Designing a nanobody against a Lachnospiraceae HPr protein

The target is an HPr family phosphocarrier protein from a Lachnospiraceae bacterium.

Target sequence: MLKKTVTIGMANGLDANEIAVLVQKSCKYSASVHLQIGTKKVNAKSIMGMLNICEAKGTEITLICDGSDEEKALNDIAAYIESGK

The binder is a nanobody of 120 residues.

Starting sequence: QVQLQESGGGLVQPGGSLRLSCTASESDAIIAYMGWYRQISGKERELVARINRAGSRIDYSDSVKGRFTITRDNTKNTVYLQMNSLKRGDTAVYYCNANIVLFLRGYDIWGQGTQVTVSS

Backbone model:
């Protein structure tokens, strides 16, 4: 299991497009992928779950990856959240 | 496809109030944000207010903060914009917007527009 605090770098934060891309990226990995802010923890492979984390640019969130490809998942998804790319 | 049904608007004196509503049709799309943009004559469309699905994040333009309030009723897929202390500078066409996810892609859906006129 790997955890990393990331800062949202996307200009519009996590709106519909960013959520959709994030879910698609998360689903590529066999590792479980979760995002946590405060007491809210959501499955990043779930569109409905991700709609509960609609945060603005500059917000810190915790990325949690657990599985055989957890390092690849963490690196790819963290880079996307921090840059929107 | 999501369709937006707008209501409200009209003519009001400065200092008056209006309430806009917008209802999204049921569809396979998941609505992330709903709200209003406005187009003041001769200017580009600008954000007025939007609210996310959970109601936990609300964005207002600086020009309407403290005067306008957006609320959402997810059981009816409806958002409401209460516009108080209206000024002549608020005269515009107000467009309902839904920011949606459909087939893992994000889209913006627009209503037909509702005229709001603030004049004595």
């Amino acid at each position: 299991m790997l955890k990393k605090t990331v800062t949202i770098g996307m200009a519009n934060g996590l709106d519909a497009n960013e959520i959709a891309v994030l879910v698609q990226k998360s689903c590529k990995y066999s590792a479980s992928v979760h995002l946590q802010i405060g007491t809210k923890k959501v499955n990043a492979k779930s569109i409905m779950g991700m709609l509960n984390i609609c945060e603005a640019k500059g917000t810190e969130i915790t990325l949690i990856c657990d599985g055989s490809d957890e390092e690849k998942a963490l690196n790819d998804i963290a880079a996307y959240i921090e840059s929107g790319k | 496809q999501v369709q937006l049904q707008e209501s409200g608007g009209g003519l009001v004196q400065p200092g008056g109030s209006l309430r806009l509503s917008c209802t999204a049709s049921e569809s396979d799309a998941i609505i992330a944000y709903m709200g209003w943009y406005r187009q003041i004559s001769g200017k580009e469309r600008e954000l007025v207010a939007r609210i996310n699905r959970a109601g936990s994040r609300i964005d207002y333009s600086d020009s309407v903060k403290g005067r306008f309030t957006i609320t959402r009723d997810n059981t009816k897929n409806t958002v409401y914009l209460q516009m108080n202390s209206l000024k002549r500078g608020d005269t515009a066409v107000y467009y309902c917007n839904a920011n949606i996810v459909l087939f893992l892609r994000g889209y913006d859906i627009w209503g037909q527009g509702t005229q709001v006129t603030v004049s004595s």

The site on the target comprises helical residues (Ala16, Asn17, Ala20, Gln24, Ile47, Met48, Leu51), two loop stretches (Asn12 to Asp15, Cys54 to Ala56) and Lys40 on a strand. All structures and verdicts on binding here come from computation, not experiment.

Numbering is sequential along each chain, rather than by an antibody scheme. Every mutation is in the binder, and each candidate is built from, and compared with, the current lead, initially the starting design.

1. In p.Arg57Tyr + p.Asn99His, the original CDR2 arginine hydrogen-bonds to the backbone of target Glu55, and the CDR3 asparagine to that of target Ala16. How do these mutations alter recognition? Predicted recognition worsens. No reliable bound arrangement emerges; the rings may be unable to reproduce those backbone bonds.

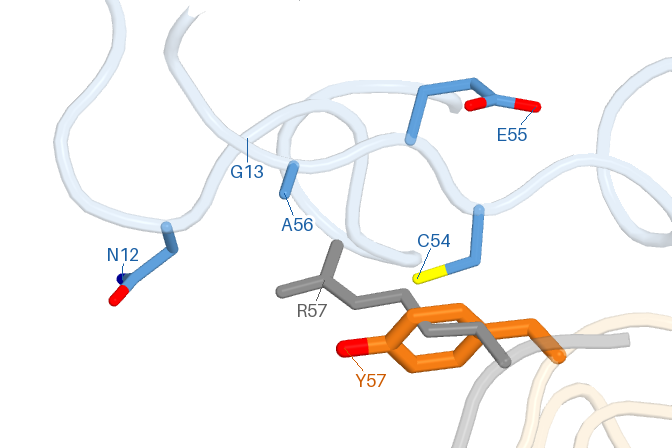
p.Arg57Tyr beside target Asn12, Glu55 and Ala56, with the old side chain gray, the new one orange and target residues blue. These views use one predicted model apiece and draw its polar contacts as dashes; only those that persist from model to model count as bonds in the text.

2. With p.Ala32Met + p.Tyr33Trp + p.Leu104His, the outgoing residues touch target Ala16, Asp15, and Gln24 and Ile47, respectively. Should we expect binding to change? Predicted binding stays about the same, and the lead stands. Binder Met32 also reaches target Asp15 and Leu51, and binder Trp33 hydrogen-bonds to that aspartate, but binder His104 loses target Gln24. Gains and losses may cancel.

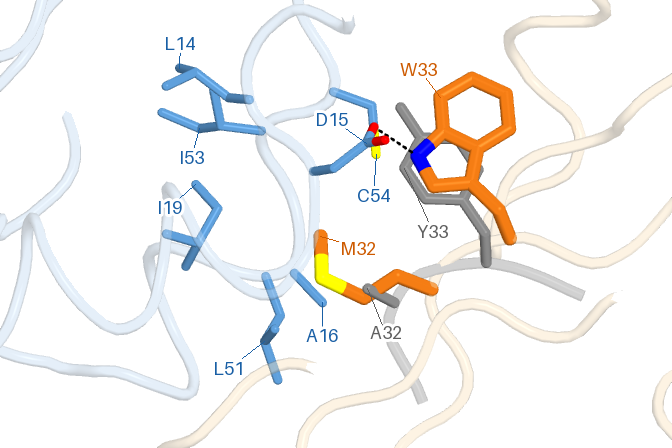
p.Ala32Met and p.Tyr33Trp near target Asp15, Ala16, Leu51 and Cys54.

3. p.Arg50Asn + p.Ala54Pro replaces a CDR2 arginine that grazes target Asn12 and an alanine with no consistent partner. Is this candidate a stronger binder than the current lead? No, it is predicted to be weaker, and its placement is uncertain. The old contacts explain little, though proline could distort the loop.

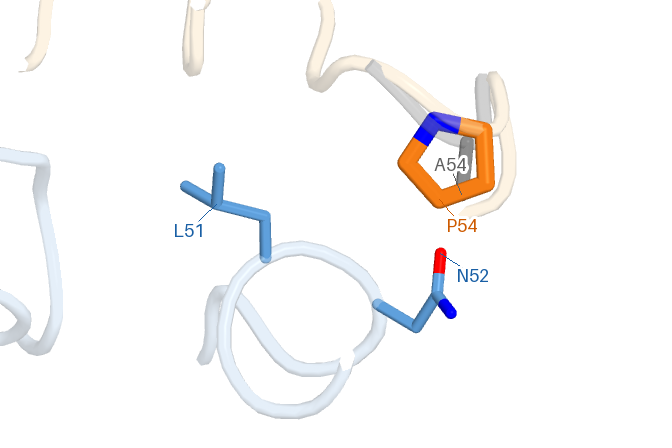
p.Ala54Pro near target Leu51 and Asn52.

4. In p.Ala32Pro + p.Arg57Asn + p.Asn99Lys, binder residues 32 and 99 start against target Ala16, and residue 57 against target Glu55 and Ala56. What happens to recognition? It worsens in the model, which finds no dependable complex. Asparagine may lack arginine's reach, while proline and lysine may fit poorly around target Ala16.

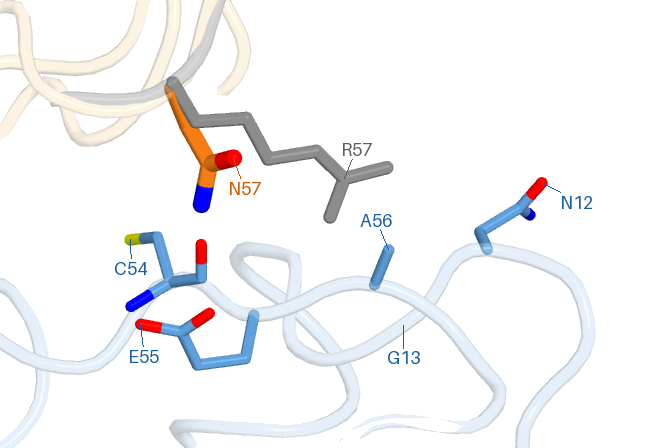
p.Arg57Asn, laid onto the lead's pose, near target Cys54, Glu55 and Ala56.

5. p.Tyr33Ile + p.Asn52Gln + p.Ile100Leu alters residues that meet target Asp15, Cys54 and, faintly, Ala16. Should we expect binding to stay intact? No, the prediction changes for the worse, with no settled binding position. Branching near the backbone at binder 33, or a longer amide at binder 52, might disturb the fit.

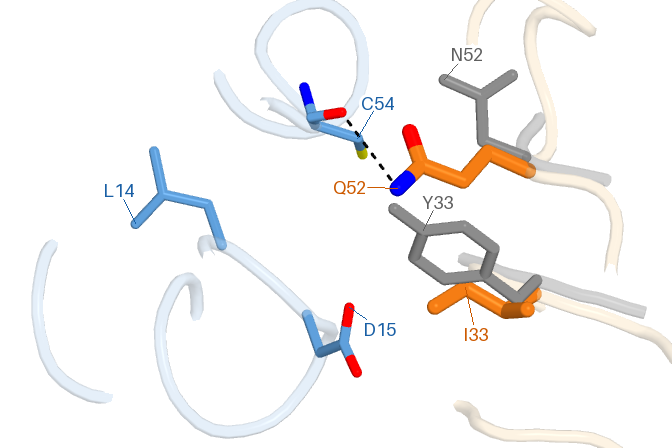
p.Tyr33Ile and p.Asn52Gln near target Leu14, Asp15 and Cys54.

6. In p.Ile30Leu + p.Asn52Phe, the CDR1 isoleucine lies on target Ile47, Met48 and Leu51, and the CDR2 asparagine on target Cys54. Is this a stronger binder? Yes, it is predicted to be stronger, and it becomes the current lead. Both positions keep their partners. Binder Arg57 adds a hydrogen bond to the target Cys54 backbone and binder Ala54 meets target Asn52, while binder Tyr33 slips from target Asp15. Nonpolar packing may improve, but neither mutation can be credited alone.

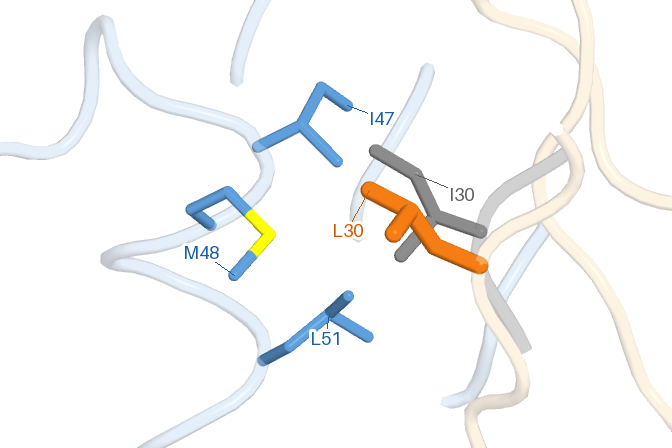
p.Ile30Leu against target Ile47, Met48 and Leu51.

7. p.Arg57Lys + p.Gly106Ala replaces the arginine bonded to the target backbone at Cys54 and Glu55, and a CDR3 glycine skimming target Ala16, Asn17 and Ala20. How does recognition respond? Predicted recognition worsens sharply, and the docking becomes unreliable. Lysine keeps the charge but lacks arginine's broad hydrogen-bonding group, and an added methyl may crowd the target helix.

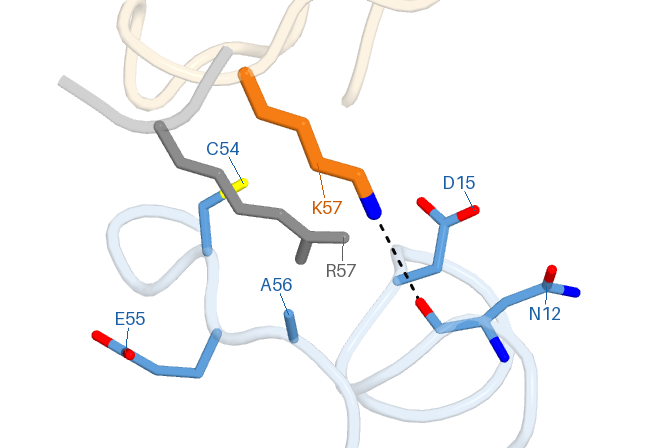
p.Arg57Lys near target Asp15, Cys54 and Glu55.

8. In p.Arg53His + p.Phe103Asn, the CDR2 arginine rests on target Leu51, while the CDR3 phenylalanine has no regular partner. Should we expect a change in binding? Yes, a predicted change for the better, making this the current lead. Binder His53 keeps target Leu51, binder Asn103 stays free, and binder Ala54 leaves target Asn52. The contacts do not explain the gain.

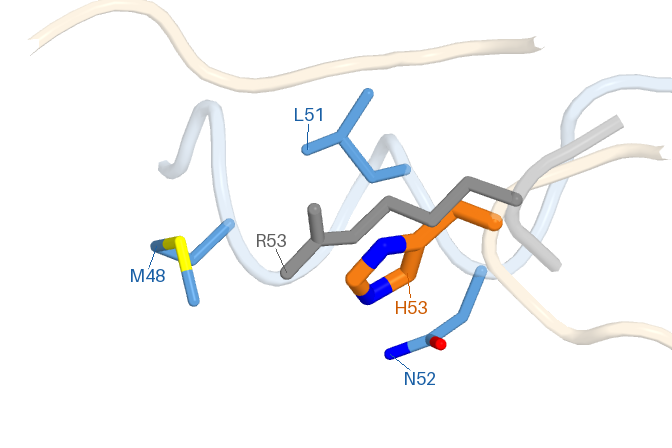
p.Arg53His near target Met48, Leu51 and Asn52.

9. p.Tyr33Leu + p.Ile58Thr exchanges a tyrosine that now only brushes target Asp15 and an isoleucine without lasting target contact. Does this candidate bind more strongly than the current lead? No, it is modelled as weaker. Binder Leu33 settles against target Asp15, but binder Arg57 loses its bond to target Cys54. Binder Thr58, itself still unengaged, might shift that neighboring arginine.

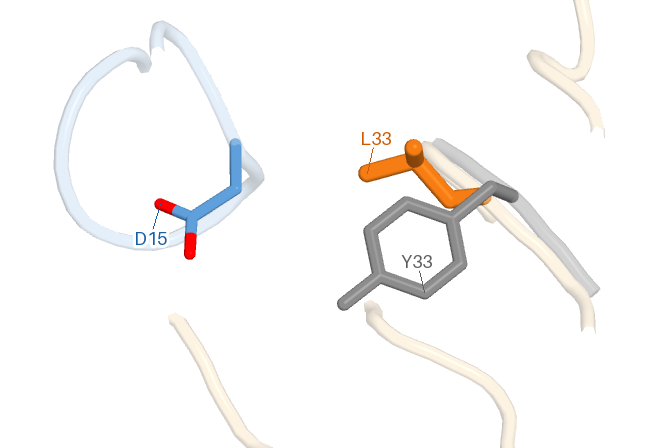
p.Tyr33Leu beside target Asp15.

10. p.Leu30Ile + p.Gly106Ala changes the leucine on target Ile47, Met48 and Leu51, and the glycine close to target Ala16, Asn17 and Ala20. How is recognition altered? It is predicted to be far worse, with no trustworthy arrangement. Isoleucine occupied this patch in the starting design, so suspicion falls on the alanine shared with candidate 7.

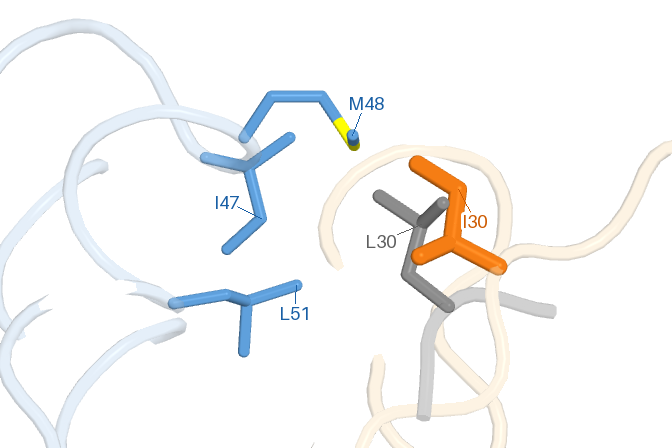
p.Leu30Ile by target Ile47, Met48 and Leu51.

11. In p.Arg57Pro + p.Asn99Gly, the arginine bonds to the backbone of target Cys54, and the asparagine to that of target Ala16 while touching target Asp15. Should we expect binding to hold? No, predicted binding is much worse, and the complex is poorly defined. Neither replacement has a side chain able to hydrogen-bond, which probably costs both anchors.

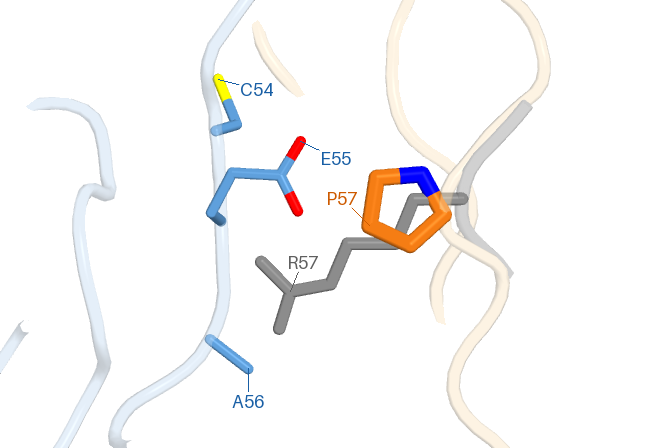
p.Arg57Pro, laid onto the lead's pose, near target Cys54, Glu55 and Ala56.

12. p.Leu30Arg + p.Arg50Thr + p.Asn99Ile replaces the leucine on target Ile47, Met48 and Leu51, a currently unengaged arginine, and the asparagine bonded to target Ala16. Is the candidate stronger? No, it is computed to be far weaker and finds no clear seat. A charge on the nonpolar patch and the loss of a backbone bond are both plausible causes.

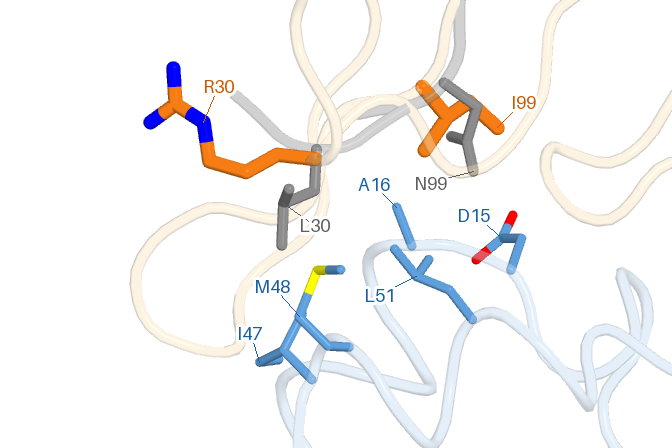
p.Asn99Ile and p.Leu30Arg, laid onto the lead's pose, near target Ala16, Ile47, Met48 and Leu51.

13. In p.Tyr33Leu + p.Phe52Asn + p.His53Arg, the outgoing residues lie lightly on target Asp15, against Cys54 and against Leu51, respectively. How does recognition change? Predicted recognition improves, and this becomes the current lead. Binder Leu33 touches target Asp15 and Cys54, the restored Asn52 hydrogen-bonds to that cysteine's backbone, and the restored Arg53 keeps target Leu51. Binder Ser56 bonds to target Glu55, and binder Arg57 trades the target Cys54 backbone for that of Asn12. The smaller residue at 33 may let this polar network form, although candidate 9 suggests its value depends on context.

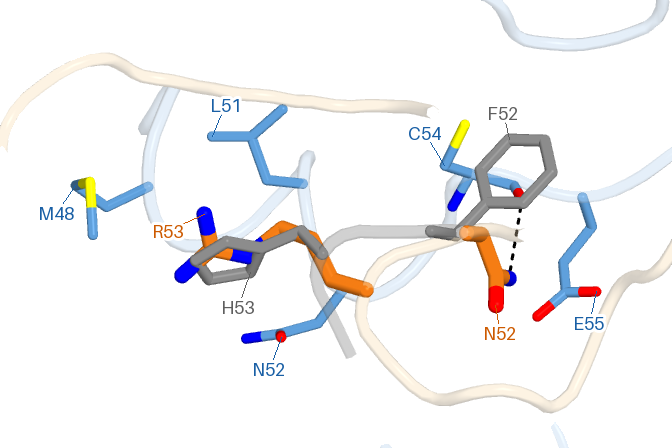
p.His53Arg and p.Phe52Asn near target Leu51, Cys54 and Glu55.

14. p.Arg53His + p.Asn99Leu alters the binder's contact with target Leu51 and its bond to the target Ala16 backbone. Should we expect binding to remain as it is? No, it is predicted to deteriorate greatly, leaving the orientation in doubt. Binder His53 served in an earlier lead, so the likelier cause is leucine, which resembles asparagine in size but cannot make its bond.

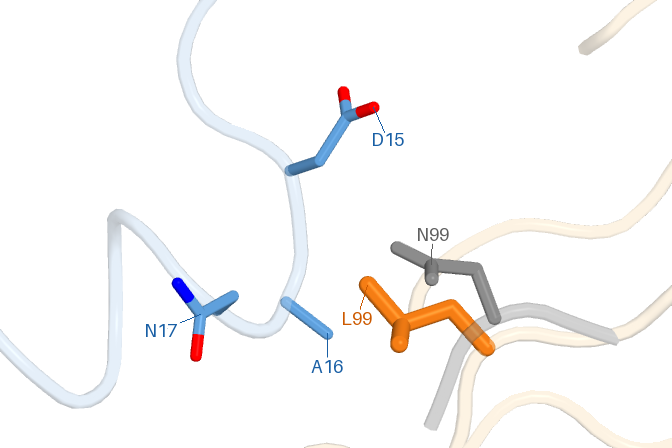
p.Asn99Leu, laid onto the lead's pose, near target Asp15, Ala16 and Asn17.

15. In p.Arg57Lys + p.Asp59Tyr, the arginine now forms a salt bridge with target Asp15 and bonds to the target backbone at Asn12 and Glu55; the aspartate just reaches target Ala56. Is this binder stronger than the current lead? No, it is predicted to be far weaker, without a convincing bound position. As in candidate 7, charge alone appears insufficient, though the bulky tyrosine may contribute.

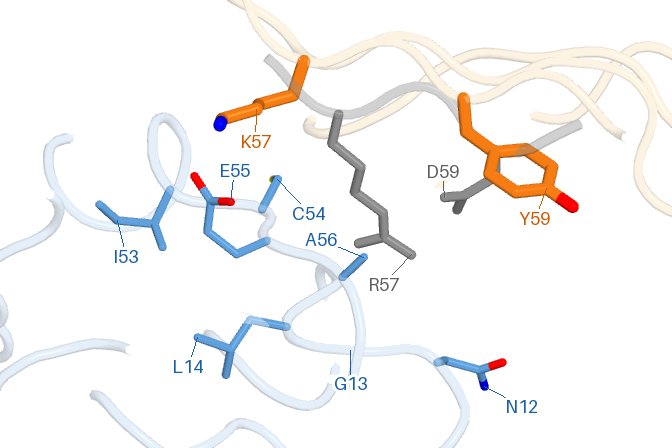
p.Arg57Lys and p.Asp59Tyr near target Asn12, Glu55 and Ala56.

16. p.Arg57Phe + p.Ile100Arg replaces the same arginine, which links target Asn12, Asp15 and Glu55, and an isoleucine grazing target Ala16. What does this do to recognition? Modelled recognition becomes far worse. Binder Phe57 lies against target Cys54, Glu55 and Ala56 without polar bonds, and binder Arg100 remains marginal. Binder Arg50 gains a bond to target Asn12, but binder Asn52 loses its bond and binder Leu30 leaves target Met48 and Leu51. Packing seems a poor substitute for the arginine's network.

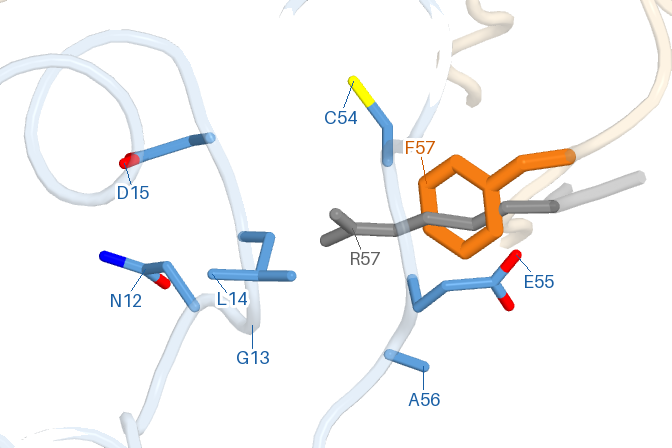
p.Arg57Phe near target Asn12, Asp15, Cys54, Glu55 and Ala56.

17. In p.Arg50Lys + p.Arg53Ile + p.Asn99Met, the original residues supply a salt bridge to target Asp15, contact with target Leu51 and the bond to target Ala16. Should we expect binding to change? Yes, much for the worse in the prediction, with no credible docking. Methionine cannot replace the amide's bond, and the other mutations may add to the loss.

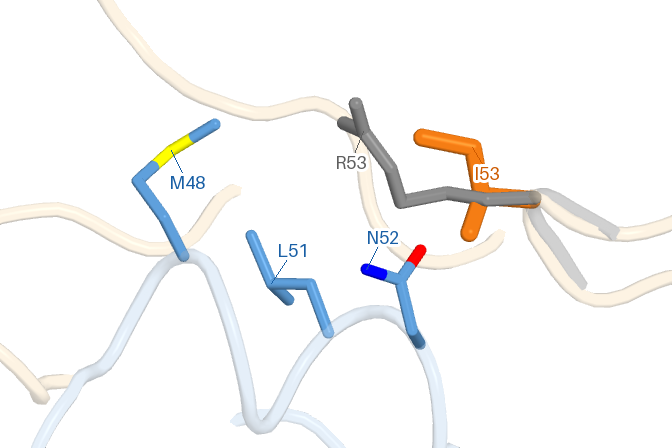
p.Arg53Ile, laid onto the lead's pose, near target Met48, Leu51 and Asn52.

Candidate 13 is the best design overall. Its net difference from the start is p.Ile30Leu + p.Tyr33Leu + p.Phe103Asn, and it is predicted to bind far better, with a confidently modelled interface.

Final sequence: QVQLQESGGGLVQPGGSLRLSCTASESDALIALMGWYRQISGKERELVARINRAGSRIDYSDSVKGRFTITRDNTKNTVYLQMNSLKRGDTAVYYCNANIVLNLRGYDIWGQGTQVTVSS

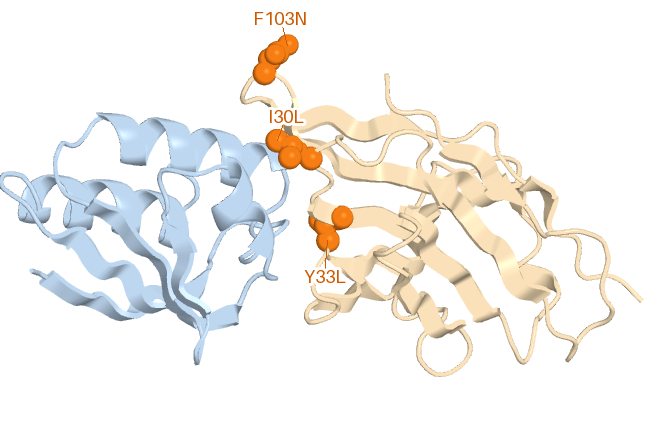
The final complex, target pale blue and binder pale orange, with side chains that differ from the start as orange spheres.

The predictions favor a binder that combines nonpolar packing with hydrogen bonds to the target's backbone. Target Ile47, Met48 and Leu51 suit an aliphatic residue at binder 30, leucine in the best design, flanked by binder Arg53 or His53 on Leu51 and binder Val101 on Ile47. Binder Leu104 also covers target Ile47, and bonds through its own backbone to target Gln24.

On the polar side, the predictions favor binder Arg57, linking target Asn12, Asp15 and Glu55, and the short amide of binder Asn99, bonded to target Ala16. Binder Arg50 pairs with target Asp15, binder Ser56 bonds to target Glu55, and binder Leu33 and Asn52 work together around target Cys54.

Changes to avoid are replacing binder Arg57, Asn99 or Arg50, even with similar residues, and enlarging binder Gly106. Every candidate that does so is predicted to bind worse, although each carries several mutations, so the blame on any single position remains an inference.